# Designing an antibody Fv against a Rap1a domain protein

The target is a Rap1a immunity protein domain-containing protein from Hyphomicrobiales, possibly just one domain of it. Its site is mostly helical, mixing tyrosines with acidic and other polar side chains.

Target: MTRARKLKISSILAGSLVFAIDSTAFADQQFDADKVMKEMDEVQRYTYLAGVIEGLAVARYMKDGKQSAGMNCIYDWFYDDKSTVDTIYAAFRKYGTYPPGSVVDVLAKQKCGE

Starting binder: VH: QVQLTESGPGLVAPSQSLSITCTVSGFSGGLHQAHWVRQPPGKGLEWLVVIYNIGLIEYNSALKSRLSISKDNSKSQVFLKMNSLQTDDTAMYYCARLSSMNYWGQGTTLTVSS VL: DIELTQSPATLSVTPGDSVSLSCRASQSVGNQLHWYQQKSHESPRLLIKYASQRVSGIPSRFSGSGSGTDFTLSINSVETEDFGMYFCQQSLQAPYTFGGGTKLEIK

Predicted complex (target, then binder):
């Protein structure tokens, strides 16, 4: 009932049926922490993590009303603490079915607060 | 392994503009944060400005109207410009990396004198 | 701006003495307080970050304590290479101010 009704709305978007075929192909893949550990090499993983950290740091800065202490804690945690990357990898192995950005976010909040 | 080196004009007349360059050399996880700090002769340290990897900039509000900072990642350089120089801008100028200022350059002296 | 007040301004000691340097913030900075050493004609060197975390390579005789507004740098059994200036710095909000410094000198 629910998917059929949504598809009935999609019939007004007849071009969307062509895009729905493409969207079905997208829906078969889930990106999670296990894929980061199993499908990326070391350089790709670090680059991925650096991107996640930049996003979390900026988001924290904006949430804090453009105050940088929380942002800087996240930067210092990732770039200055030599154990952090291994901590993240261990968490990715343990929480392999979780979105990796969410796993990193939890670890960053444990280190740097809300 | 990481080295920060400041270069500047040394002597500048009042009301003129200053440009100082910080050059980063050696292995680095990236120049993700670059701070400028100054120290007048025989006095304490005054924080001026920071630029982040993402282009975010924070200024010392007392000096904001006279400061600008930029970076050229292809040359591993950070640039400080200060306008409307006065004699009390005479100081050693340092660049430093990371929010906790783990790495400091050796400094460059600026003398503002007519 | 957050003002950091360091005391004493000068501390004269004999090598082997244990000392404490004080840094007081004009408002709470949580643990966002860091300690630097600066020897004559040198750039500052980070000793302690986030109030109490000793930086790698810093001798264990250095320790930091405190939170909020009152912070202490302790040096257990001062050595001759420890003489120089000591600055605290807050990283809570811009401007990321430094204290006025404490000079540790030989008695």
């Amino acid at each position: 009932m629910t998917r059929a009704r949504k598809l009935k709305i999609s019939s007004i978007l007849a071009g969307s049926l062509v895009f729905a075929i493409d969207s079905t192909a997208f829906a078969d893949q889930q990106f999670d922490a296990d894929k980061v550990m199993k499908e990326m090499d070391e350089v790709q993983r670090y680059t991925y993590l650096a991107g996640v950290i930049e996003g979390l740091a900026v988001a924290r800065y904006m949430k804090d009303g453009k105050q940088s202490a929380g942002m800087n804690c996240i930067y210092d945690w990732f770039y200055d603490d030599k154990s952090t990357v291994d901590t993240i990898y261990a968490a990715f192995r343990k929480y392999g079915t979780y979105p990796p950005g969410s796993v990193v976010d939890v670890l960053a909040k444990q280190k740097c607060g809300e | 392994q990481v080295q920060l080196t400041e270069s500047g004009p040394g002597l500048v007349a009042p009301s003129q503009s200053l440009s100082i360059t910080c050059t980063v050399s050696g292995f680095s996880g990236g120049l993700h944060q670059a701070h400028w700090v100054r120290q007048p002769p025989g006095k304490g340290l005054e924080w001026l400005v920071v630029i982040y990897n993402i282009g975010l900039i924070e200024y010392n509000s007392a000096l904001k109207s006279r400061l600008s900072i930029s970076k050229d990642n292809s040359k591993s350089q950070v640039f400080l410009k200060m306008n409307s120089l006065q004699t009390d801008d005479t100081a050693m100028y340092y660049c430093a990396r990371l929010s906790s200022m783990n790495y400091w350059g050796q400094g460059t002296t600026l003398t503002v004198s007519s | 701006d957050i003002e950091l007040t360091q005391s004493p301004a000068t501390l004269s000691v004999t090598p082997g003495d244990s000392v404490s340097l004080s840094c007081r913030a004009s408002q709470s900075v949580g643990n966002q307080l860091h300690w630097y050493q600066q020897k004559s004609h040198e750039s500052p060197r980070l000793l302690i970050k986030y109030a109490s975390q000793r930086v790698s390579g810093i001798p264990s005789r250095f320790s930091g304590s405190g939170s909020g507004t009152d912070f202490t740098l302790s040096i257990n059994s001062v050595e001759t290479e420890d003489f120089g200036m000591y600055f605290c710095q807050q990283s809570l909000q811009a401007p990321y101010t430094f204290g006025g410094g404490t000079k540790l000198e030989i008695k």

Every structure and outcome here is a computed prediction, untested by experiment. H: and L: mark the binder's heavy and light chains, each numbered sequentially; unprefixed residues are the target's. Each round modifies the parent sequence, the best design so far, and only improvements carry forward.

## Round 1: H:S100D

Q: What does H:S100D do?

A: The modelled interface deteriorates. The serine grazes D76 and D80; with aspartate, no reliable pose emerges. Repulsion between like charges is a plausible cause.

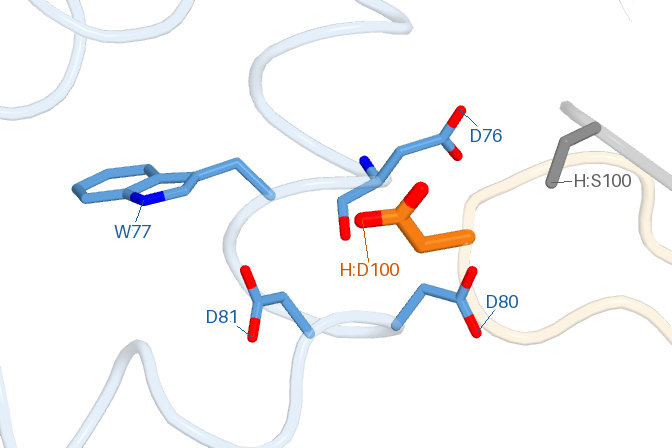
H:S100D laid onto the parent's pose near D76 and D80, with the old side chain gray, the new orange and target residues blue. Each close-up shows one of several predicted models, with close polar atoms joined by dashes; the description keeps to bonds found in a majority of the models.

## Round 2: H:E58Y and H:L98V

Q: How do H:E58Y and H:L98V fare?

A: The variant is predicted to bind worse. The glutamate hydrogen-bonds to S68 and the leucine rests against D80. Their replacements leave the pose uncertain, and either could be responsible.

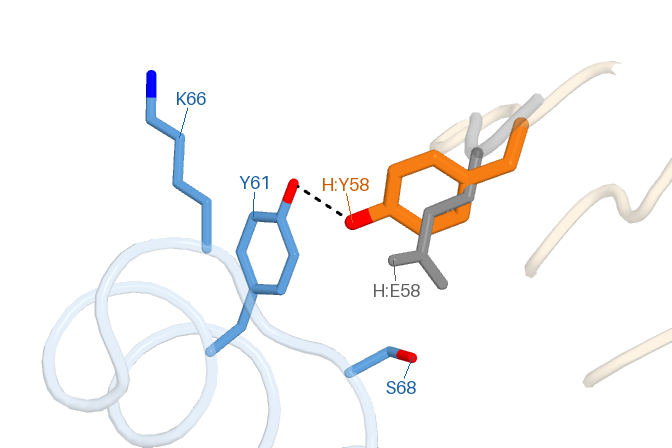
H:E58Y with Y61, K66 and S68.

## Round 3: H:L98R and L:S91T

Q: What follows from H:L98R with L:S91T?

A: Predicted binding is about the same. Arginine keeps leucine's contact with D80, adds a salt bridge to it and reaches Y79. Threonine, like serine, only brushes A69. The new charge pair brings no evident net gain.

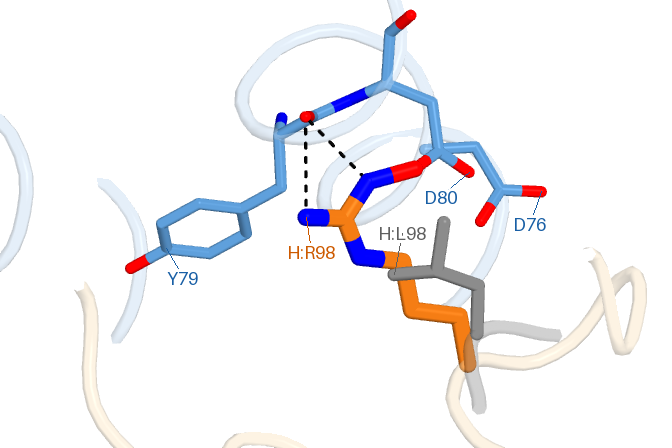
H:L98R with D76, Y79 and D80.

## Round 4: H:L56G

Q: What happens with H:L56G?

A: By the model, binding becomes less likely. Leucine lies against Y61 and M71, while glycine yields no dependable pose. This hydrophobic patch probably needs a side chain to cover it.

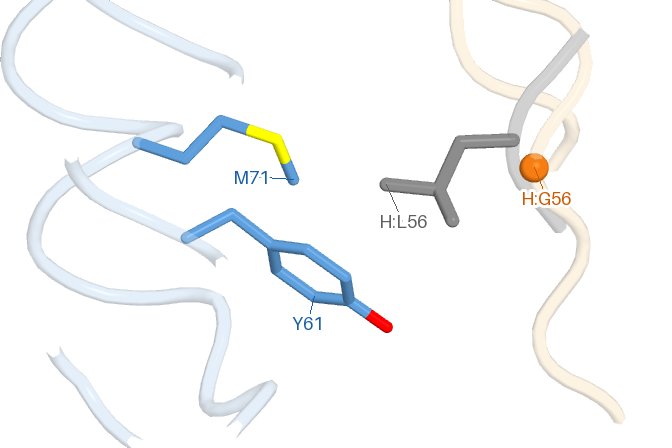
H:L56G with Y61 and M71.

## Round 5: H:Q33M

Q: What is the effect of H:Q33M?

A: The modelled interface improves, and this becomes the parent sequence. Glutamine skims N72, Y75 and D76, whereas methionine settles against N72 and Y75. Its flexible, nonpolar chain probably suits the tyrosine ring. H:S100 gains a hydrogen bond to D76, though others fade, including that from H:N53 to E54.

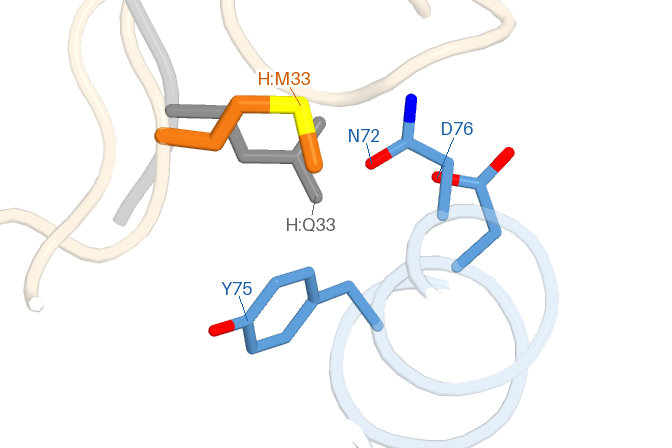
H:Q33M with N72, Y75 and D76.

## Round 6: H:R97K and H:S99G

Q: Where do H:R97K and H:S99G lead?

A: The modelled interface holds level. Arginine hardly reaches Y79, while lysine forms a salt bridge with D80. Glycine gives up serine's contact with N72 and backbone hydrogen bond to D76. Gain and loss may cancel.

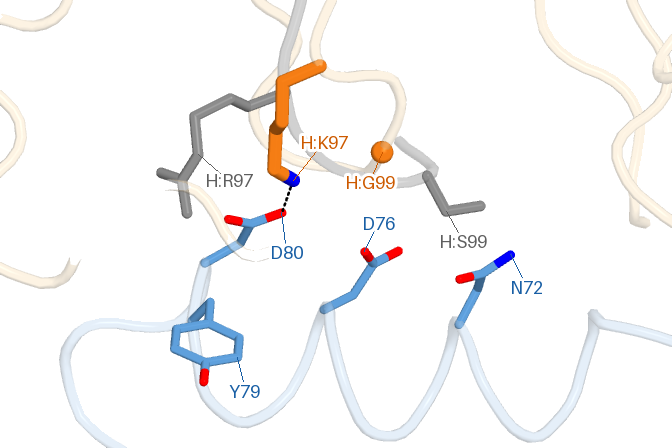
H:R97K and H:S99G with N72, D76, Y79 and D80.

## Round 7: H:G29H and L:Q93F

Q: How do H:G29H and L:Q93F fare?

A: The variant is predicted to bind far better and becomes the parent sequence. Histidine meets Y46, where glycine had no steady contact. Phenylalanine lies along K66 and Q67 in a target loop that glutamine only grazed. Both rings plausibly bury more surface, but the pose also shifts, so neither earns the credit alone.

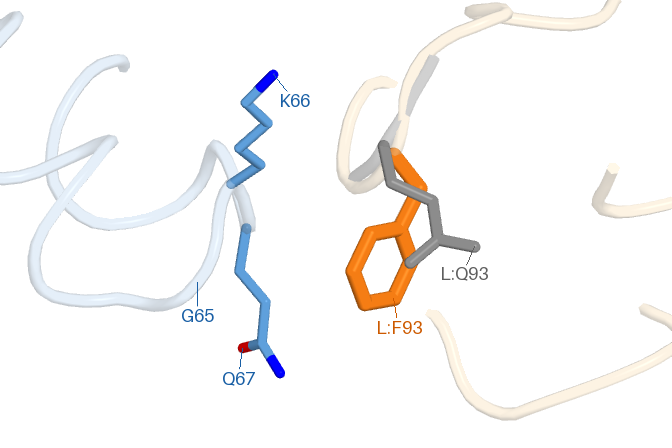
L:Q93F with K66 and Q67, the old binder laid onto the new pose.

## Round 8: H:L56F and L:Y96D

Q: What do H:L56F and L:Y96D do?

A: The modelled interface deteriorates sharply. In the parent, leucine nestles among V58, Y61 and M71, and tyrosine hydrogen-bonds to S68. The variant has no trustworthy pose. Phenylalanine may crowd the patch, or aspartate may fall short of S68.

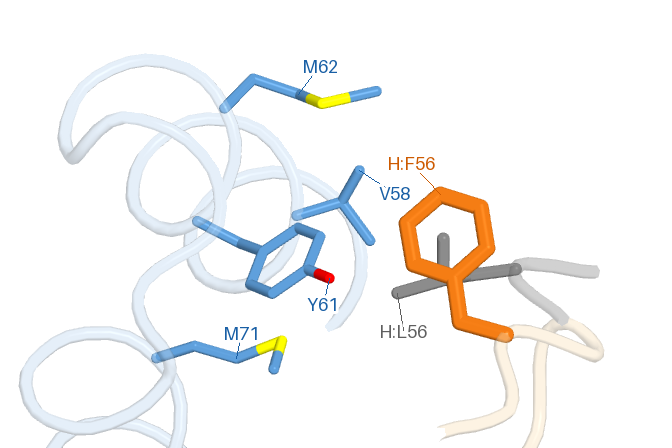
H:L56F with V58, Y61, M62 and M71.

## Round 9: L:S91Y and L:L92Y

Q: What comes of L:S91Y with L:L92Y?

A: Binding is about equally likely, by the model. L:Y91 trades serine's side-chain hydrogen bond to N72 for packing and keeps the backbone bond. L:Y92 preserves leucine's contacts with Q67 and A69 and its backbone bonds to S68. There seems to be room for rings here.

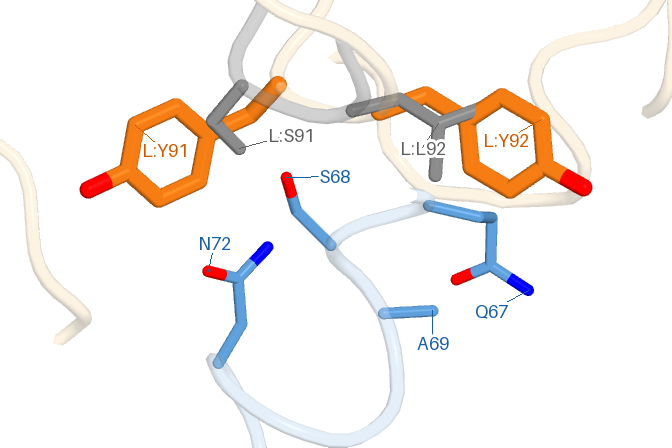
L:S91Y and L:L92Y with Q67, S68, A69 and N72.

## Round 10: H:H32Y and L:F93E

Q: What happens with H:H32Y and L:F93E?

A: The design is predicted to bind far worse. Histidine's hydrogen bond and packing with Y79 vanish, as does phenylalanine's hold on K66 and Q67. Neither newcomer finds a steady partner, and the pose shifts. Glutamate may be a poor substitute for a ring, even near lysine, but its effect is not isolated.

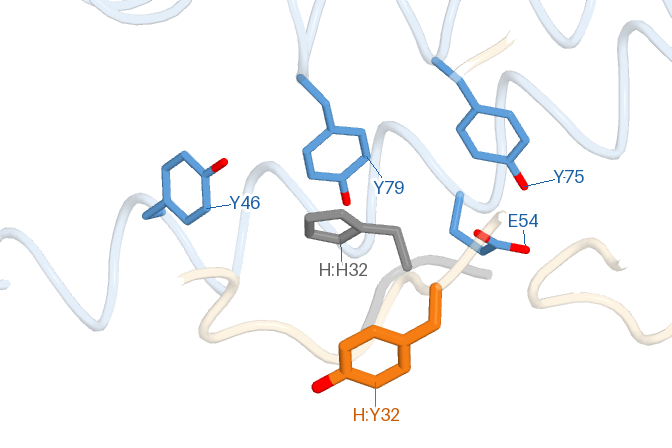
H:H32Y with Y46, E54, Y75 and Y79.

## Round 11: L:Y50K and L:F93Y

Q: How does the model respond to L:Y50K and L:F93Y?

A: Predicted binding hardly moves. L:Y50 packs against and hydrogen-bonds to D76, which lysine scarcely reaches despite its opposite charge. L:Y93 keeps the contacts with K66 and Q67, suggesting that either ring serves.

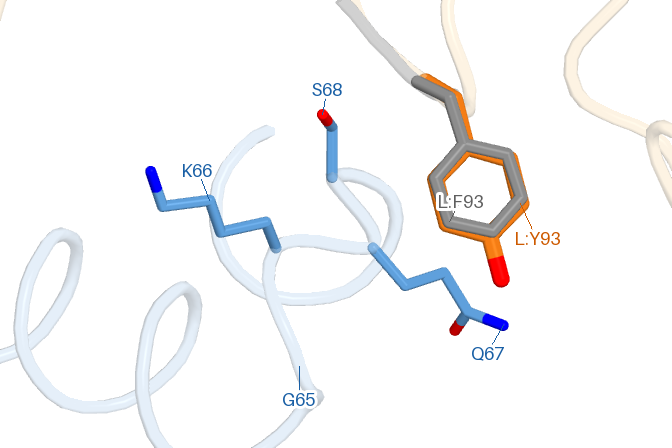
L:F93Y with K66, Q67 and S68.

## Round 12: L:L92A

Q: What does L:L92A do?

A: By the model, the variant is far less likely to bind. Alanine loses leucine's packing against Q67 and A69, and the backbone hydrogen bonds to S68 go too. L:Q32 and L:S91 also lose bonds to N72. The larger side chain probably braces this part of CDR-L3 against the target.

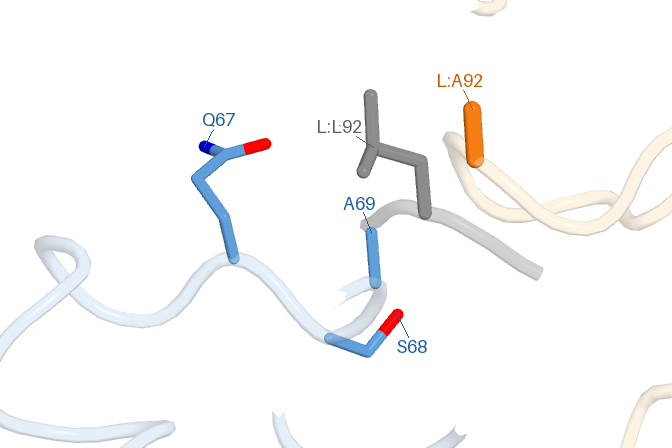
L:L92A with Q67, S68 and A69.

## Round 13: H:S99K and L:Y50V

Q: What follows from H:S99K and L:Y50V?

A: The modelled interface deteriorates. Serine only skirts D76, and lysine bonds to N72 rather than pairing with that acid. Valine loses tyrosine's grip on D76, while H:H32 leaves Y79. Since round 11 tolerates losing L:Y50, that lost grip may not be the whole explanation.

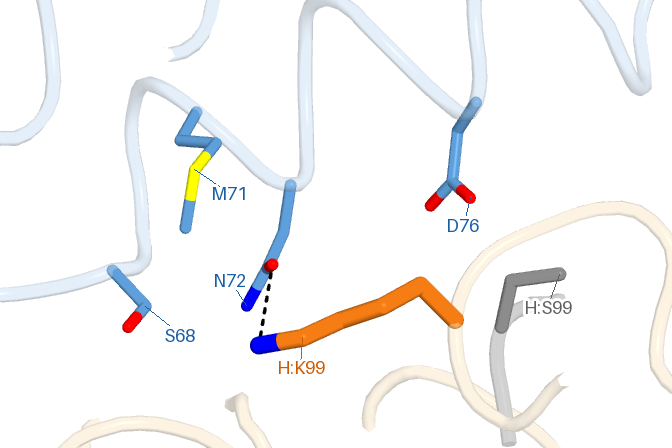
H:S99K with S68, M71, N72 and D76.

## Round 14: H:N53G

Q: What is the effect of H:N53G?

A: Predicted binding stays much the same. Asparagine hardly contacts E54, while glycine offers it a backbone hydrogen bond. Lost packing from H:I54 to E54 and from H:L56 to M71 may offset this.

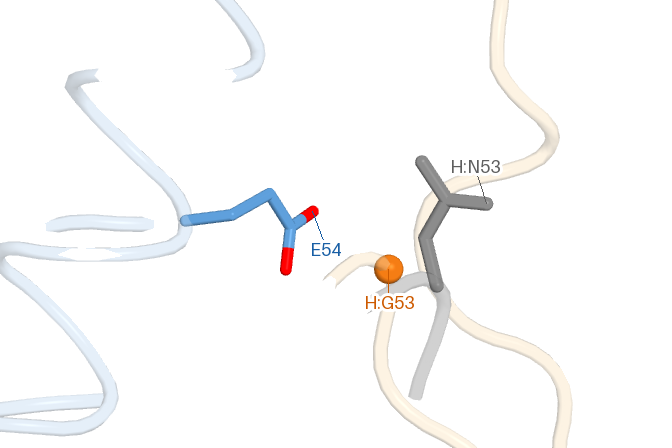
H:N53G with E54.

## Round 15: H:M33Y and L:L92Q

Q: How do H:M33Y and L:L92Q fare?

A: The variant is predicted to bind much worse. Tyrosine keeps methionine's contact with Y75 and adds a hydrogen bond to D76. Glutamine, however, loses the backbone bonds to S68 and only brushes Q67 and A69. This echoes round 12, though either replacement could drive the accompanying shift in pose.

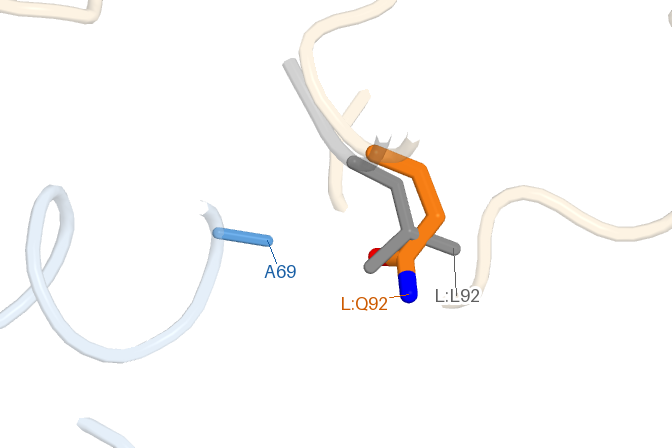
L:L92Q with A69, the old binder laid onto the new pose.

## Round 16: H:N53G and H:M101F

Q: What happens when H:N53G joins H:M101F?

A: The modelled interface is neither better nor worse. Glycine again bonds to E54 through its backbone. Phenylalanine drops methionine's contact with D80, which therefore seems dispensable here.

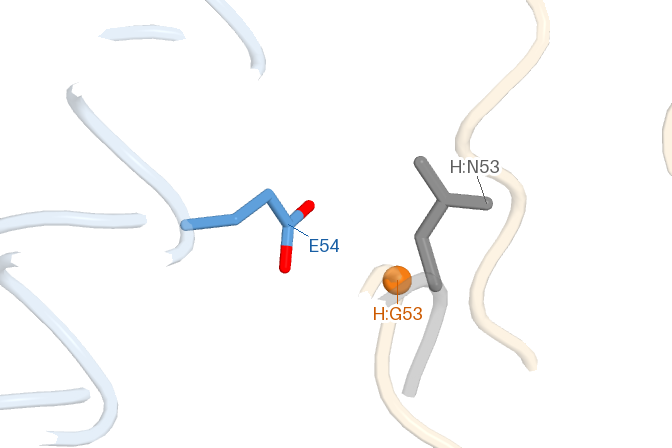
H:N53G with E54.

## Round 17: H:I54G and L:A94F

Q: What do H:I54G and L:A94F do?

A: Binding becomes more likely, by the model, and this is the new parent sequence. Glycine exchanges isoleucine's packing against E54 and V58 for a backbone hydrogen bond to E54. Phenylalanine reaches Y61 and S68, where alanine had no steady contact. The backbones of H:H32 and H:N53 gain bonds to Y75. A closer CDR-H2 and the added ring may both contribute.

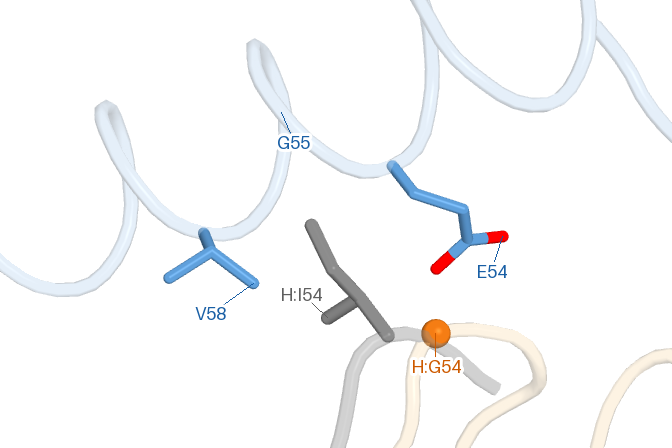
H:I54G with E54, G55 and V58.

## Round 18: H:H32Y and L:L92E

Q: Where do H:H32Y and L:L92E lead?

A: Predicted binding is essentially unchanged. Tyrosine keeps the contact with Y79 but loses the backbone bond to Y75. Glutamate retains leucine's Q67 contact and S68 bonds, and hydrogen-bonds to A69's backbone. L:92 evidently need not be hydrophobic, and H:Y32 is tolerated in this setting.

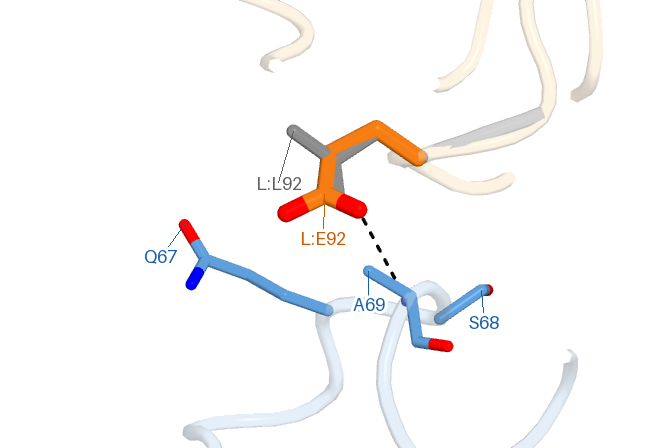
L:L92E with Q67, S68 and A69.

## The final design

The best design comes from round 17. It carries H:G29H, H:Q33M, H:I54G, L:Q93F and L:A94F, has a confidently modelled interface, and is predicted to bind far better than the start.

Final binder: VH: QVQLTESGPGLVAPSQSLSITCTVSGFSHGLHMAHWVRQPPGKGLEWLVVIYNGGLIEYNSALKSRLSISKDNSKSQVFLKMNSLQTDDTAMYYCARLSSMNYWGQGTTLTVSS VL: DIELTQSPATLSVTPGDSVSLSCRASQSVGNQLHWYQQKSHESPRLLIKYASQRVSGIPSRFSGSGSGTDFTLSINSVETEDFGMYFCQQSLFFPYTFGGGTKLEIK

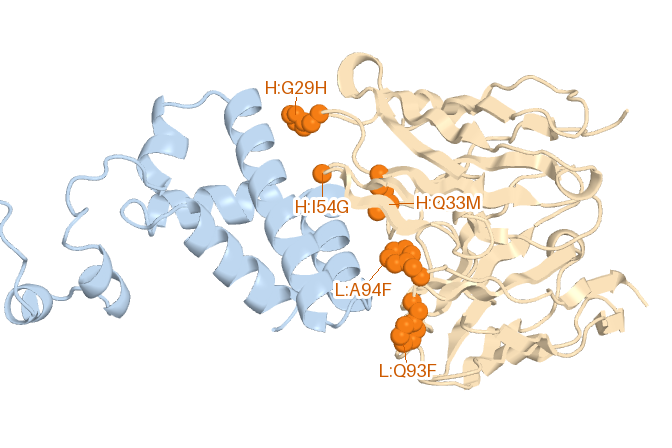
The final complex, with the target pale blue, the binder pale orange and side chains that differ from the start as orange spheres.

## What this target wants

The predictions favor covering the target's tyrosines: methionine at H:33 against Y75, leucine at H:56 against Y61 and M71, and a ring at H:32 against Y79. They also favor rings at H:29, L:93 and L:94, facing Y46, Q67 and Y61 respectively, and glycine at H:54 beside E54, although these four gains come in pairs.

L:92 appears to need a side chain that rests against Q67 while its backbone bonds to S68. Leucine, tyrosine and glutamate manage this; the alanine and glutamine variants do not. The acidic D76 and D80 are met by H:R97, the serines H:S99 and H:S100, and L:Y50, and newly introduced salt bridges show no net benefit.

The predictions argue against aspartate at H:100, glycine at H:56 and alanine at L:92, each of which fares worse on its own. Replacing L:Y96 with aspartate or L:F93 with glutamate is also suspect, though each is tested only alongside another replacement.